User: The target is a RimI-like ribosomal protein S18 acetylase from Pseudomonadota: MDLTHRLGHRPLTPDDLDLVCRHRAAMFHESGRPEDAIASMAAPFRDWLAPRLADGRYFGFVLEDADDAAVAGIGLMEIDWPPHPAHPGESRRGYVLNVYVEPTHRRRGLARRLMDLAEAEFRRRGVAYAILHATAAGRPLYEQAGWAPTTEMAKALT

The starting design is an 80-residue minibinder: SEEEDEEFEREVELAKELVDKYDDPDDFVDELERRLKEAGASEERIDALAEMFYYIRAEAKDKEEAKERMDEVEKRVLSR

Predicted structure:
């Protein structure tokens, strides 16, 4: 039986605060971020997230197994952005973050299903352009789903 | 890069070959993982490719549609 067919999905709710925090920490740990930096982020991220889950500024989806256990998740936001040739009539971009699939459920299309749910939701909201920051590991998945690298440059100021 | 494009072309051809050999998507992806590992792909690349090809195979109505969608992805990736 197709794992994708058997799993249900649901939107995030404020009750998912701990789940999203865990997915973010796990994602950064697996991408090789230092453990003490991840720990230092934990409380500020939770404090930042709670009101945004409550009022819907942070939204997204969870995939659940037959016992209603969360096995994968994705976070979505709309972020303020000046109108740009990629979205000339829009002062916002979609933003995808905290894409995570539990290790025991990987390689069965769940990350791609989450991306499809994300794209459908942004389209439903009228979002014209979306961005994300891919790890090296995730880049082939996103490129195969039609995402493309851009010219973003970053510099640490501390 | 040209090497990355050639590698992806080979990976797509492998996936299409395995679509023909296996009816069950789980058997398809298990063999795909093994063959990619034999070819030297990193675990991270295997994760990404397996996610994508499994999704295509599982969502397609039949093997011919799966292979057509794999060709479409190849064209999209190589044209960027």
């Amino acid at each position: 039986m197709d794992l994708t067919h058997r799993l249900g999905h649901r939107p995030l709710t404020p009750d998912d605060l701990d789940l999203v925090c865990r997915h973010r920490a796990a994602m950064f740990h697996e991408s090789g971020r230092p453990e003490d930096a991840i720990a230092s982020m934990a409380a500020p991220f939770r404090d930042w997230l709670a009101p945004r889950l409550a009022d819907g500024r942070y939204f997204g989806f969870v995939l659940e197994d037959a016992d209603d256990a969360a096995v994968a998740g994705i976070g979505l936001m709309e972020i303020d952005w000046p109108p740009h040739p990629a979205h000339p009539g829009e002062s916002r971009r979609g933003y995808v973050l905290n894409v995570y699939v539990e290790p025991t459920h990987r390689r069965r299309g769940l990350a791609r299903r989450l991306m499809d749910l994300a794209e459908a939701e942004f389209r439903r909201r009228g979002v014209a352009y979306a961005i994300l920051h891919a790890t090296a590991a995730g880049r082939p998945l996103y490129e195969q789903a039609g995402w493309a690298p851009t010219t973003e440059m970053a510099k640490a100021l501390t | 890069s040209e090497e990355e494009d050639e590698e992806f072309e080979r990976e797509v051809e492998l996936a299409k070959e395995l679509v023909d050999k296996y009816d069950d998507p789980d058997d398809f992806v298990d063999e795909l993982e093994r063959r990619l590992k034999e070819a030297g792909a990193s675990e991270e690349r295997i994760d990404a490719l397996a996610e994508m090809f499994y999704y295509i195979r599982a969502e397609a109505k039949d093997k011919e549609e799966a292979k057509e969608r794999m060709d479409e992805v190849e064209k999209r990736v190589l044209s960027r």

Where do they meet?

Expert: Binder helices 2 and 3 face the target loop carrying Arg107, Arg108 and Gly109, and the helix that follows from Leu110. Binder helices 3 and 4 also reach a second target patch, from Ala137 to Gln144. All structures and binding changes here are computed predictions, not measurements. Each variant is built on the best design so far, called the template.

User: Would E43Q strengthen the binder's grip?

Expert: No, it is predicted to weaken it. Binder Glu43, on helix 3, forms a salt bridge with target Arg107. Glutamine keeps the size but drops the charge, which probably explains the loss, though the variant's own placement is uncertain.

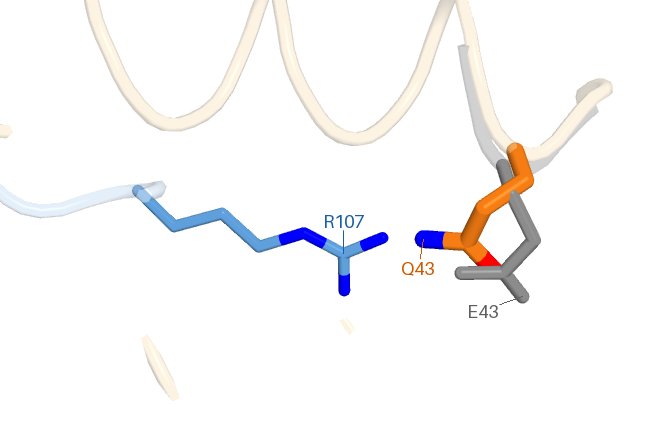
E43Q is overlaid on the template's pose near target Arg107, with the old side chain gray, the new one orange and target residues blue. Each close-up shows one of several predicted models, with close polar atoms joined by dashes; the text follows the consensus of the predictions, so the two can differ.

User: Does E51Q reduce the binder's hold?

Expert: Yes, the predicted hold drops sharply. Binder Glu51, on helix 3, hydrogen-bonds to the backbone of target Arg107, Gly109, Leu110 and Ala111. Backbone NH groups at the start of a helix often welcome a negative charge, so a neutral amide may be a poor substitute. No reliable pose emerges to confirm that.

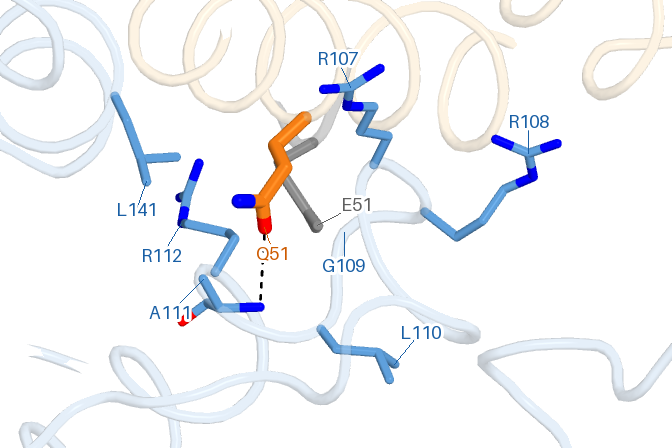
E51Q is shown with target Arg107 through Arg112 and Leu141.

User: Quick check on E51R: gain, loss, or wash?

Expert: A large predicted loss. Its contacts are uncertain, but arginine would bring a long, positive side chain to target backbone that appears suited to a carboxylate.

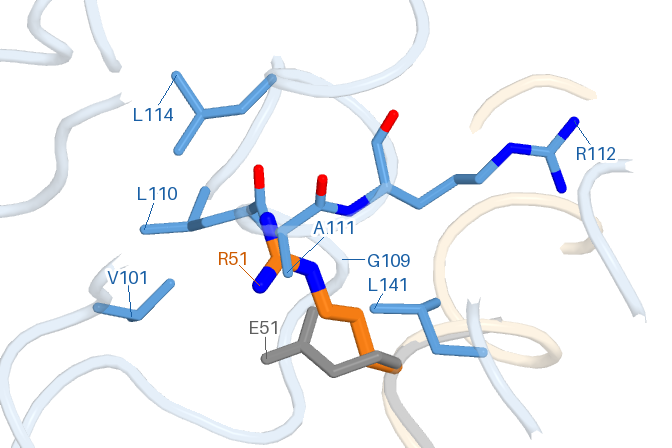
E51R is overlaid on the template's pose near target Val101, Gly109 through Arg112, Leu114 and Leu141.

User: Would V29F tighten the grip?

Expert: No, the modelled grip weakens. Binder Val29, on helix 2, rests against target Arg108, which also pairs with binder Asp26 and Asp30. A bulky ring might crowd that arrangement, although the variant cannot be placed with confidence.

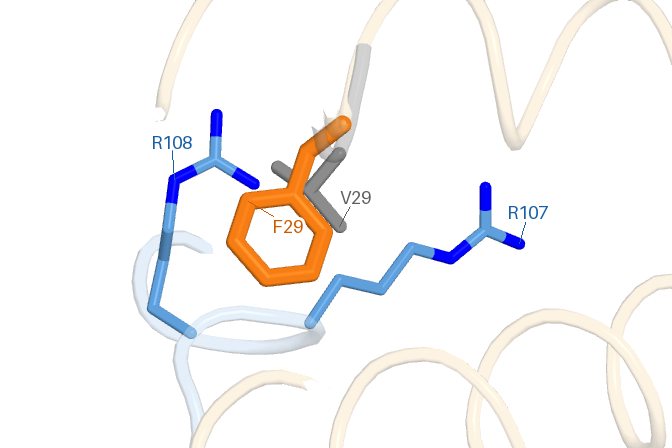
V29F is overlaid on the template's pose beside target Arg107 and Arg108.

User: Does E51M+M52S loosen the hold?

Expert: Yes, greatly, in the prediction. The binder gives up both the Glu51 carboxylate and the Met52 side chain that lies against target Gln144. Earlier variants make the carboxylate a likely cause, but with paired edits and no dependable pose, the blame cannot be divided.

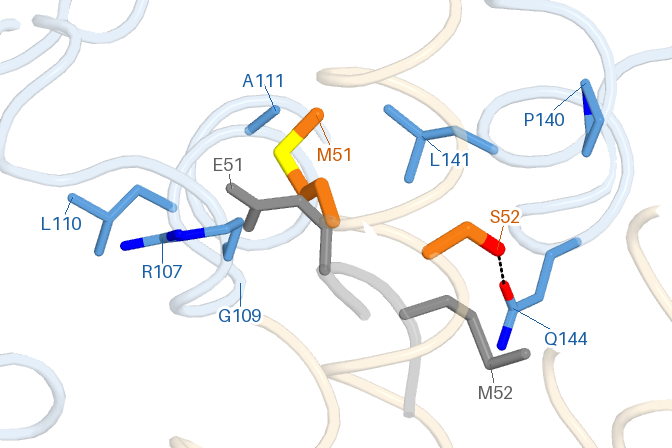
E51M+M52S is shown with target Arg107, Gly109 through Ala111, Pro140, Leu141 and Gln144.

User: And D26E: gain, loss, or wash?

Expert: A predicted wash. On binder helix 2, Glu26 keeps the salt bridge that aspartate makes with target Arg108 and also leans against it. Binder Glu51 adds a hydrogen bond to that arginine's backbone. Either acid seems to serve, and the template keeps Asp26.

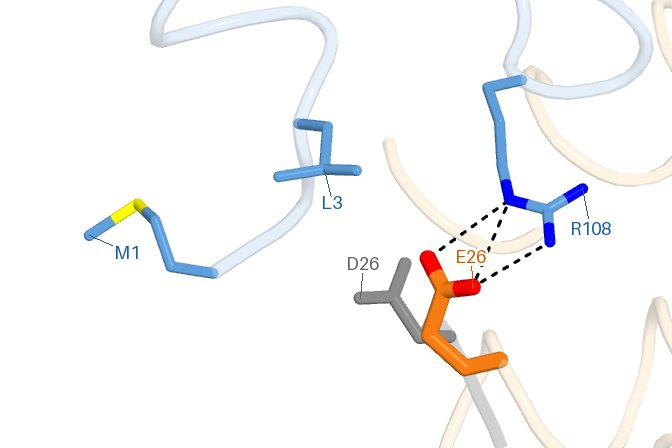
D26E is shown with target Met1, Leu3 and Arg108.

User: Would L49I+E51M strengthen binding?

Expert: No, computed binding is far weaker. Binder Leu49 has no consistent target contact, while methionine at 51 cannot reproduce glutamate's hydrogen bonds. That points toward position 51, but the pose is unresolved and an effect of Ile49 on the binder's helix remains possible.

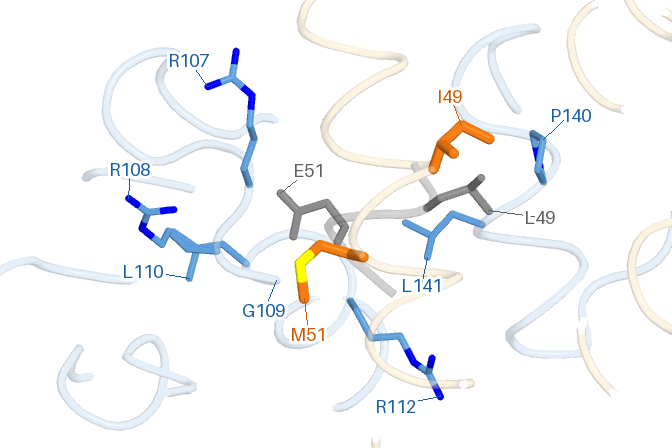
L49I+E51M is shown with target Arg107 through Leu110, Arg112, Pro140 and Leu141.

User: Does A50L reduce the hold?

Expert: No, the expected hold is about the same. Binder position 50 touches target Arg107 as either alanine or leucine. Binder Glu51 gains a hydrogen bond to the target Arg108 backbone, while binder Lys37 comes near the like charge of Arg107. These may offset each other, and Ala50 stays.

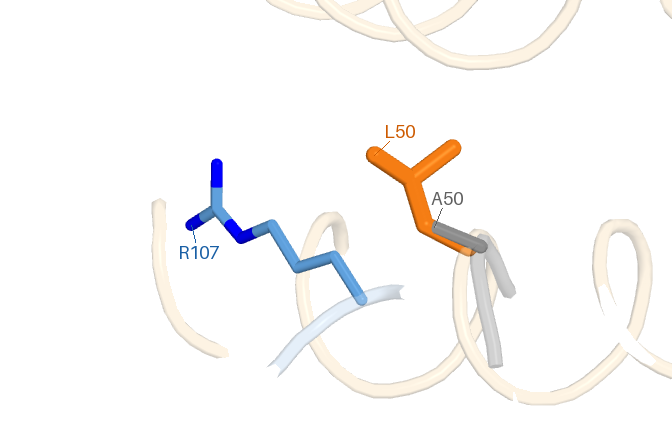
A50L is shown beside target Arg107.

User: Is D47Q+E51T a gain, a loss, or a wash?

Expert: A predicted loss. The edits remove the binder charges that engage target Arg107 and the nearby backbone. Without a trustworthy pose, the contacts do not explain why the drop is milder than for E51Q alone.

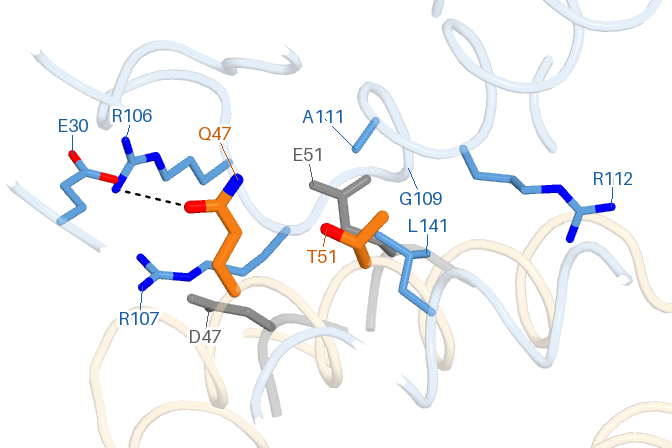
D47Q+E51T is shown with target Glu30, Arg106, Arg107, Gly109, Ala111, Arg112 and Leu141.

User: Would I46D improve the grip?

Expert: No, the predicted grip is much weaker. Binder Ile46 packs against target Arg107, already attended by binder Glu33, Glu43 and Asp47. The new arrangement is uncertain, but another acid may repel those neighbors while removing a nonpolar support for the arginine.

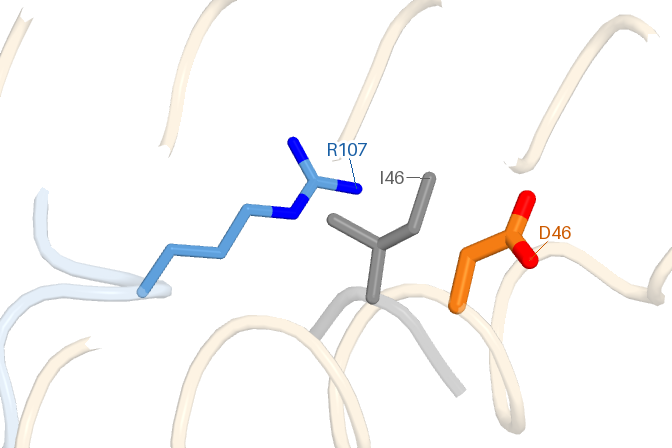
I46D is shown beside target Arg107.

User: Does D47S weaken the hold?

Expert: Yes, the modelled hold is reduced. Binder Asp47 forms a salt bridge with target Arg107 that neutral serine cannot make. This is the likely cost, though no clear pose emerges. The starting design remains the template.

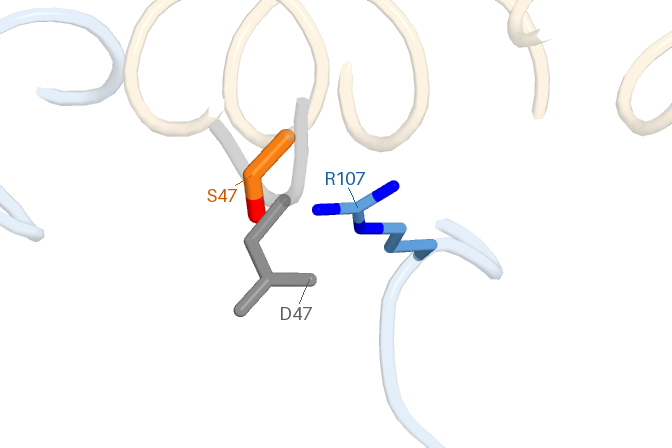
D47S is shown beside target Arg107.

User: What about E51I+E59A: gain, loss, or wash?

Expert: A large computed loss. Isoleucine's side chain cannot hydrogen-bond to the target backbone as binder Glu51 does. Binder Glu59 makes no lasting target contact, so position 51 is the likelier cause, but the edits are not separated and the placement is unreliable.

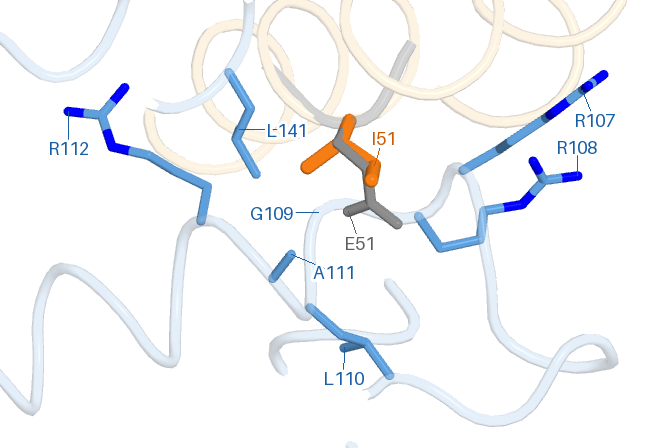
E51I is overlaid on the template's pose near target Arg107 through Arg112 and Leu141.

User: Would E51D strengthen the grip?

Expert: Yes, predicted binding is far stronger. Binder Asp51 keeps the backbone hydrogen bonds to target Gly109, Leu110 and Ala111, and trades Arg107 for Arg112. Binder Tyr55 also comes against Gly109. The shorter side chain plausibly seats the same charge better at the start of the target helix. This variant becomes the template.

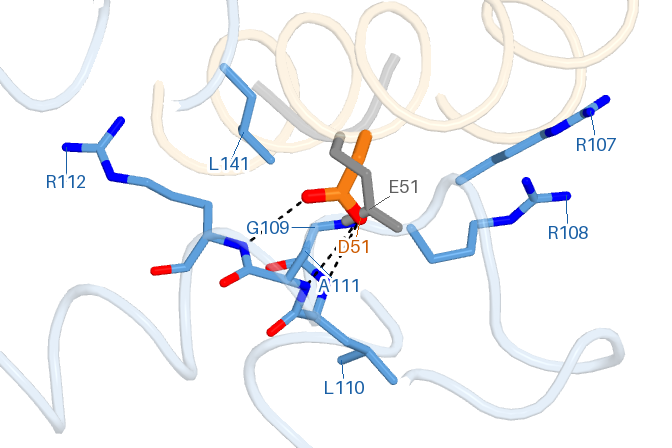
E51D is shown with target Arg107 through Arg112 and Leu141.

User: Does M52A+V73W reduce the hold?

Expert: No, the predicted hold becomes firmer. In the template, binder Met52 touches target Pro140, Leu141 and Gln144, whereas Ala52 reaches only Gln144. On binder helix 4, Trp73 keeps valine's contact with Gln144 and adds Pro140.

Elsewhere, binder Val29 meets target Arg108, binder Ala48 meets Pro140, and binder Glu43 gains a backbone hydrogen bond with Arg107. Binder Phe8, Glu44 and Arg45 lose their packing against target Pro140, Thr135 and Ala137, respectively. Alanine may make room for the large ring, but neither edit can be credited alone. Both join the template.

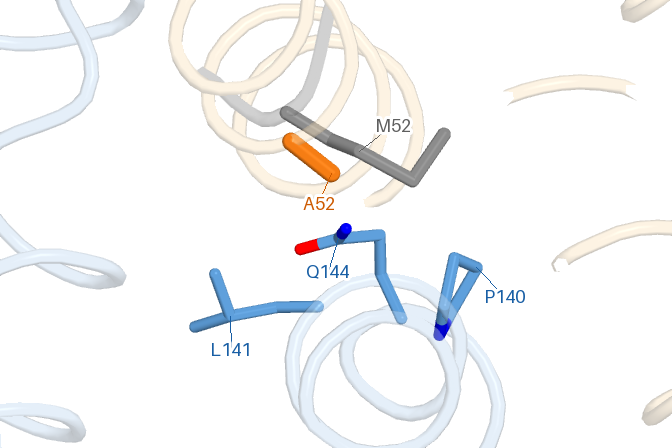
M52A is shown with target Pro140, Leu141 and Gln144.

User: Quick check on D51E: gain, loss, or wash?

Expert: A predicted loss. Binder Glu51 bonds to the backbone of target Arg107 again instead of Arg112, and lacks aspartate's contact with Leu141. Binder Val29 leaves target Arg108. Binder Arg80 moves away from the like charge of target Arg139, apparently too little to compensate. Asp51 stays.

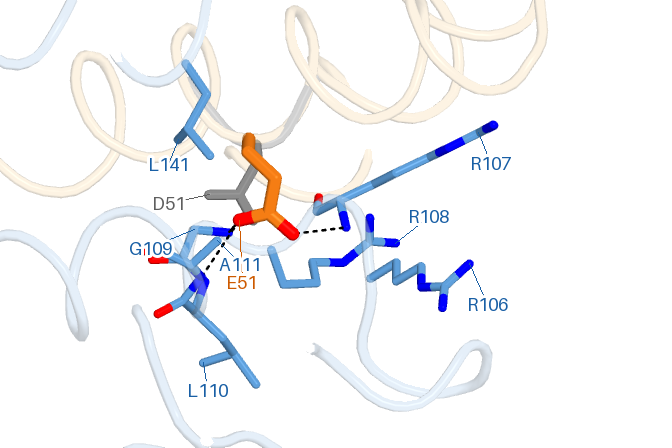
D51E is shown with target Arg106 through Ala111 and Leu141.

User: Would D51E+W73L strengthen binding?

Expert: No, modelled binding is far weaker. Binder Glu51 shifts its bonds as before, while Leu73 touches target Gln144 but misses Pro140. Binder Arg76 loses its hydrogen bond to the Gln144 backbone, though binder Arg80 picks up target Ala148. The drop exceeds that of D51E alone, suggesting that tryptophan's broad surface matters in this setting.

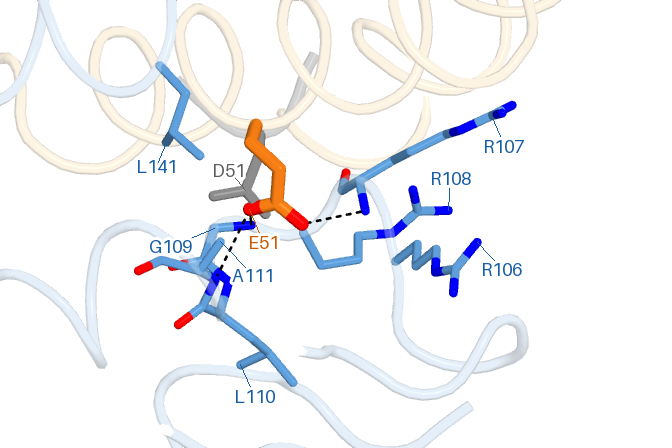
D51E is shown amid target Arg106 through Ala111 and Leu141.

User: Which design comes out best overall?

Expert: The one carrying E51D+M52A+V73W, which has a confidently modelled interface and is predicted to bind far better than the start: SEEEDEEFEREVELAKELVDKYDDPDDFVDELERRLKEAGASEERIDALADAFYYIRAEAKDKEEAKERMDEWEKRVLSR

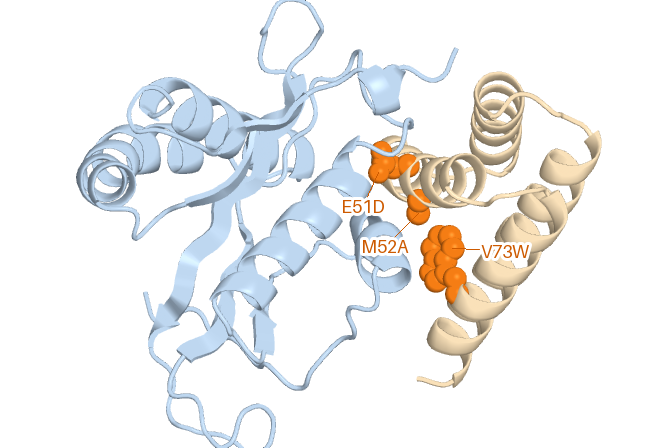
The whole final complex is shown with the target pale blue, the binder pale orange and side chains that differ from the start as orange spheres.

User: What does this target want from a binder?

Expert: The predictions favor a short acid at binder position 51, hydrogen-bonded to the target backbone from Gly109 to Arg112. Aspartate outperforms glutamate, and every variant with a neutral or positive residue there fares worse.

They also favor acids and nonpolar support around the target's arginines. Binder Glu33, Glu43 and Asp47 pair with Arg107, with Ile46 alongside, while binder Asp26 and Asp30 pair with Arg108, beside Val29. Glutamate at 26 and leucine at 50 are tolerated without benefit. Against target Pro140 and Gln144, the preferred binder combination is small Ala52 with aromatic Trp73.

On the binder, the predictions argue against neutralizing 43 or 47, putting an acid at 46, placing a bulky ring at 29, or shrinking Trp73 to leucine.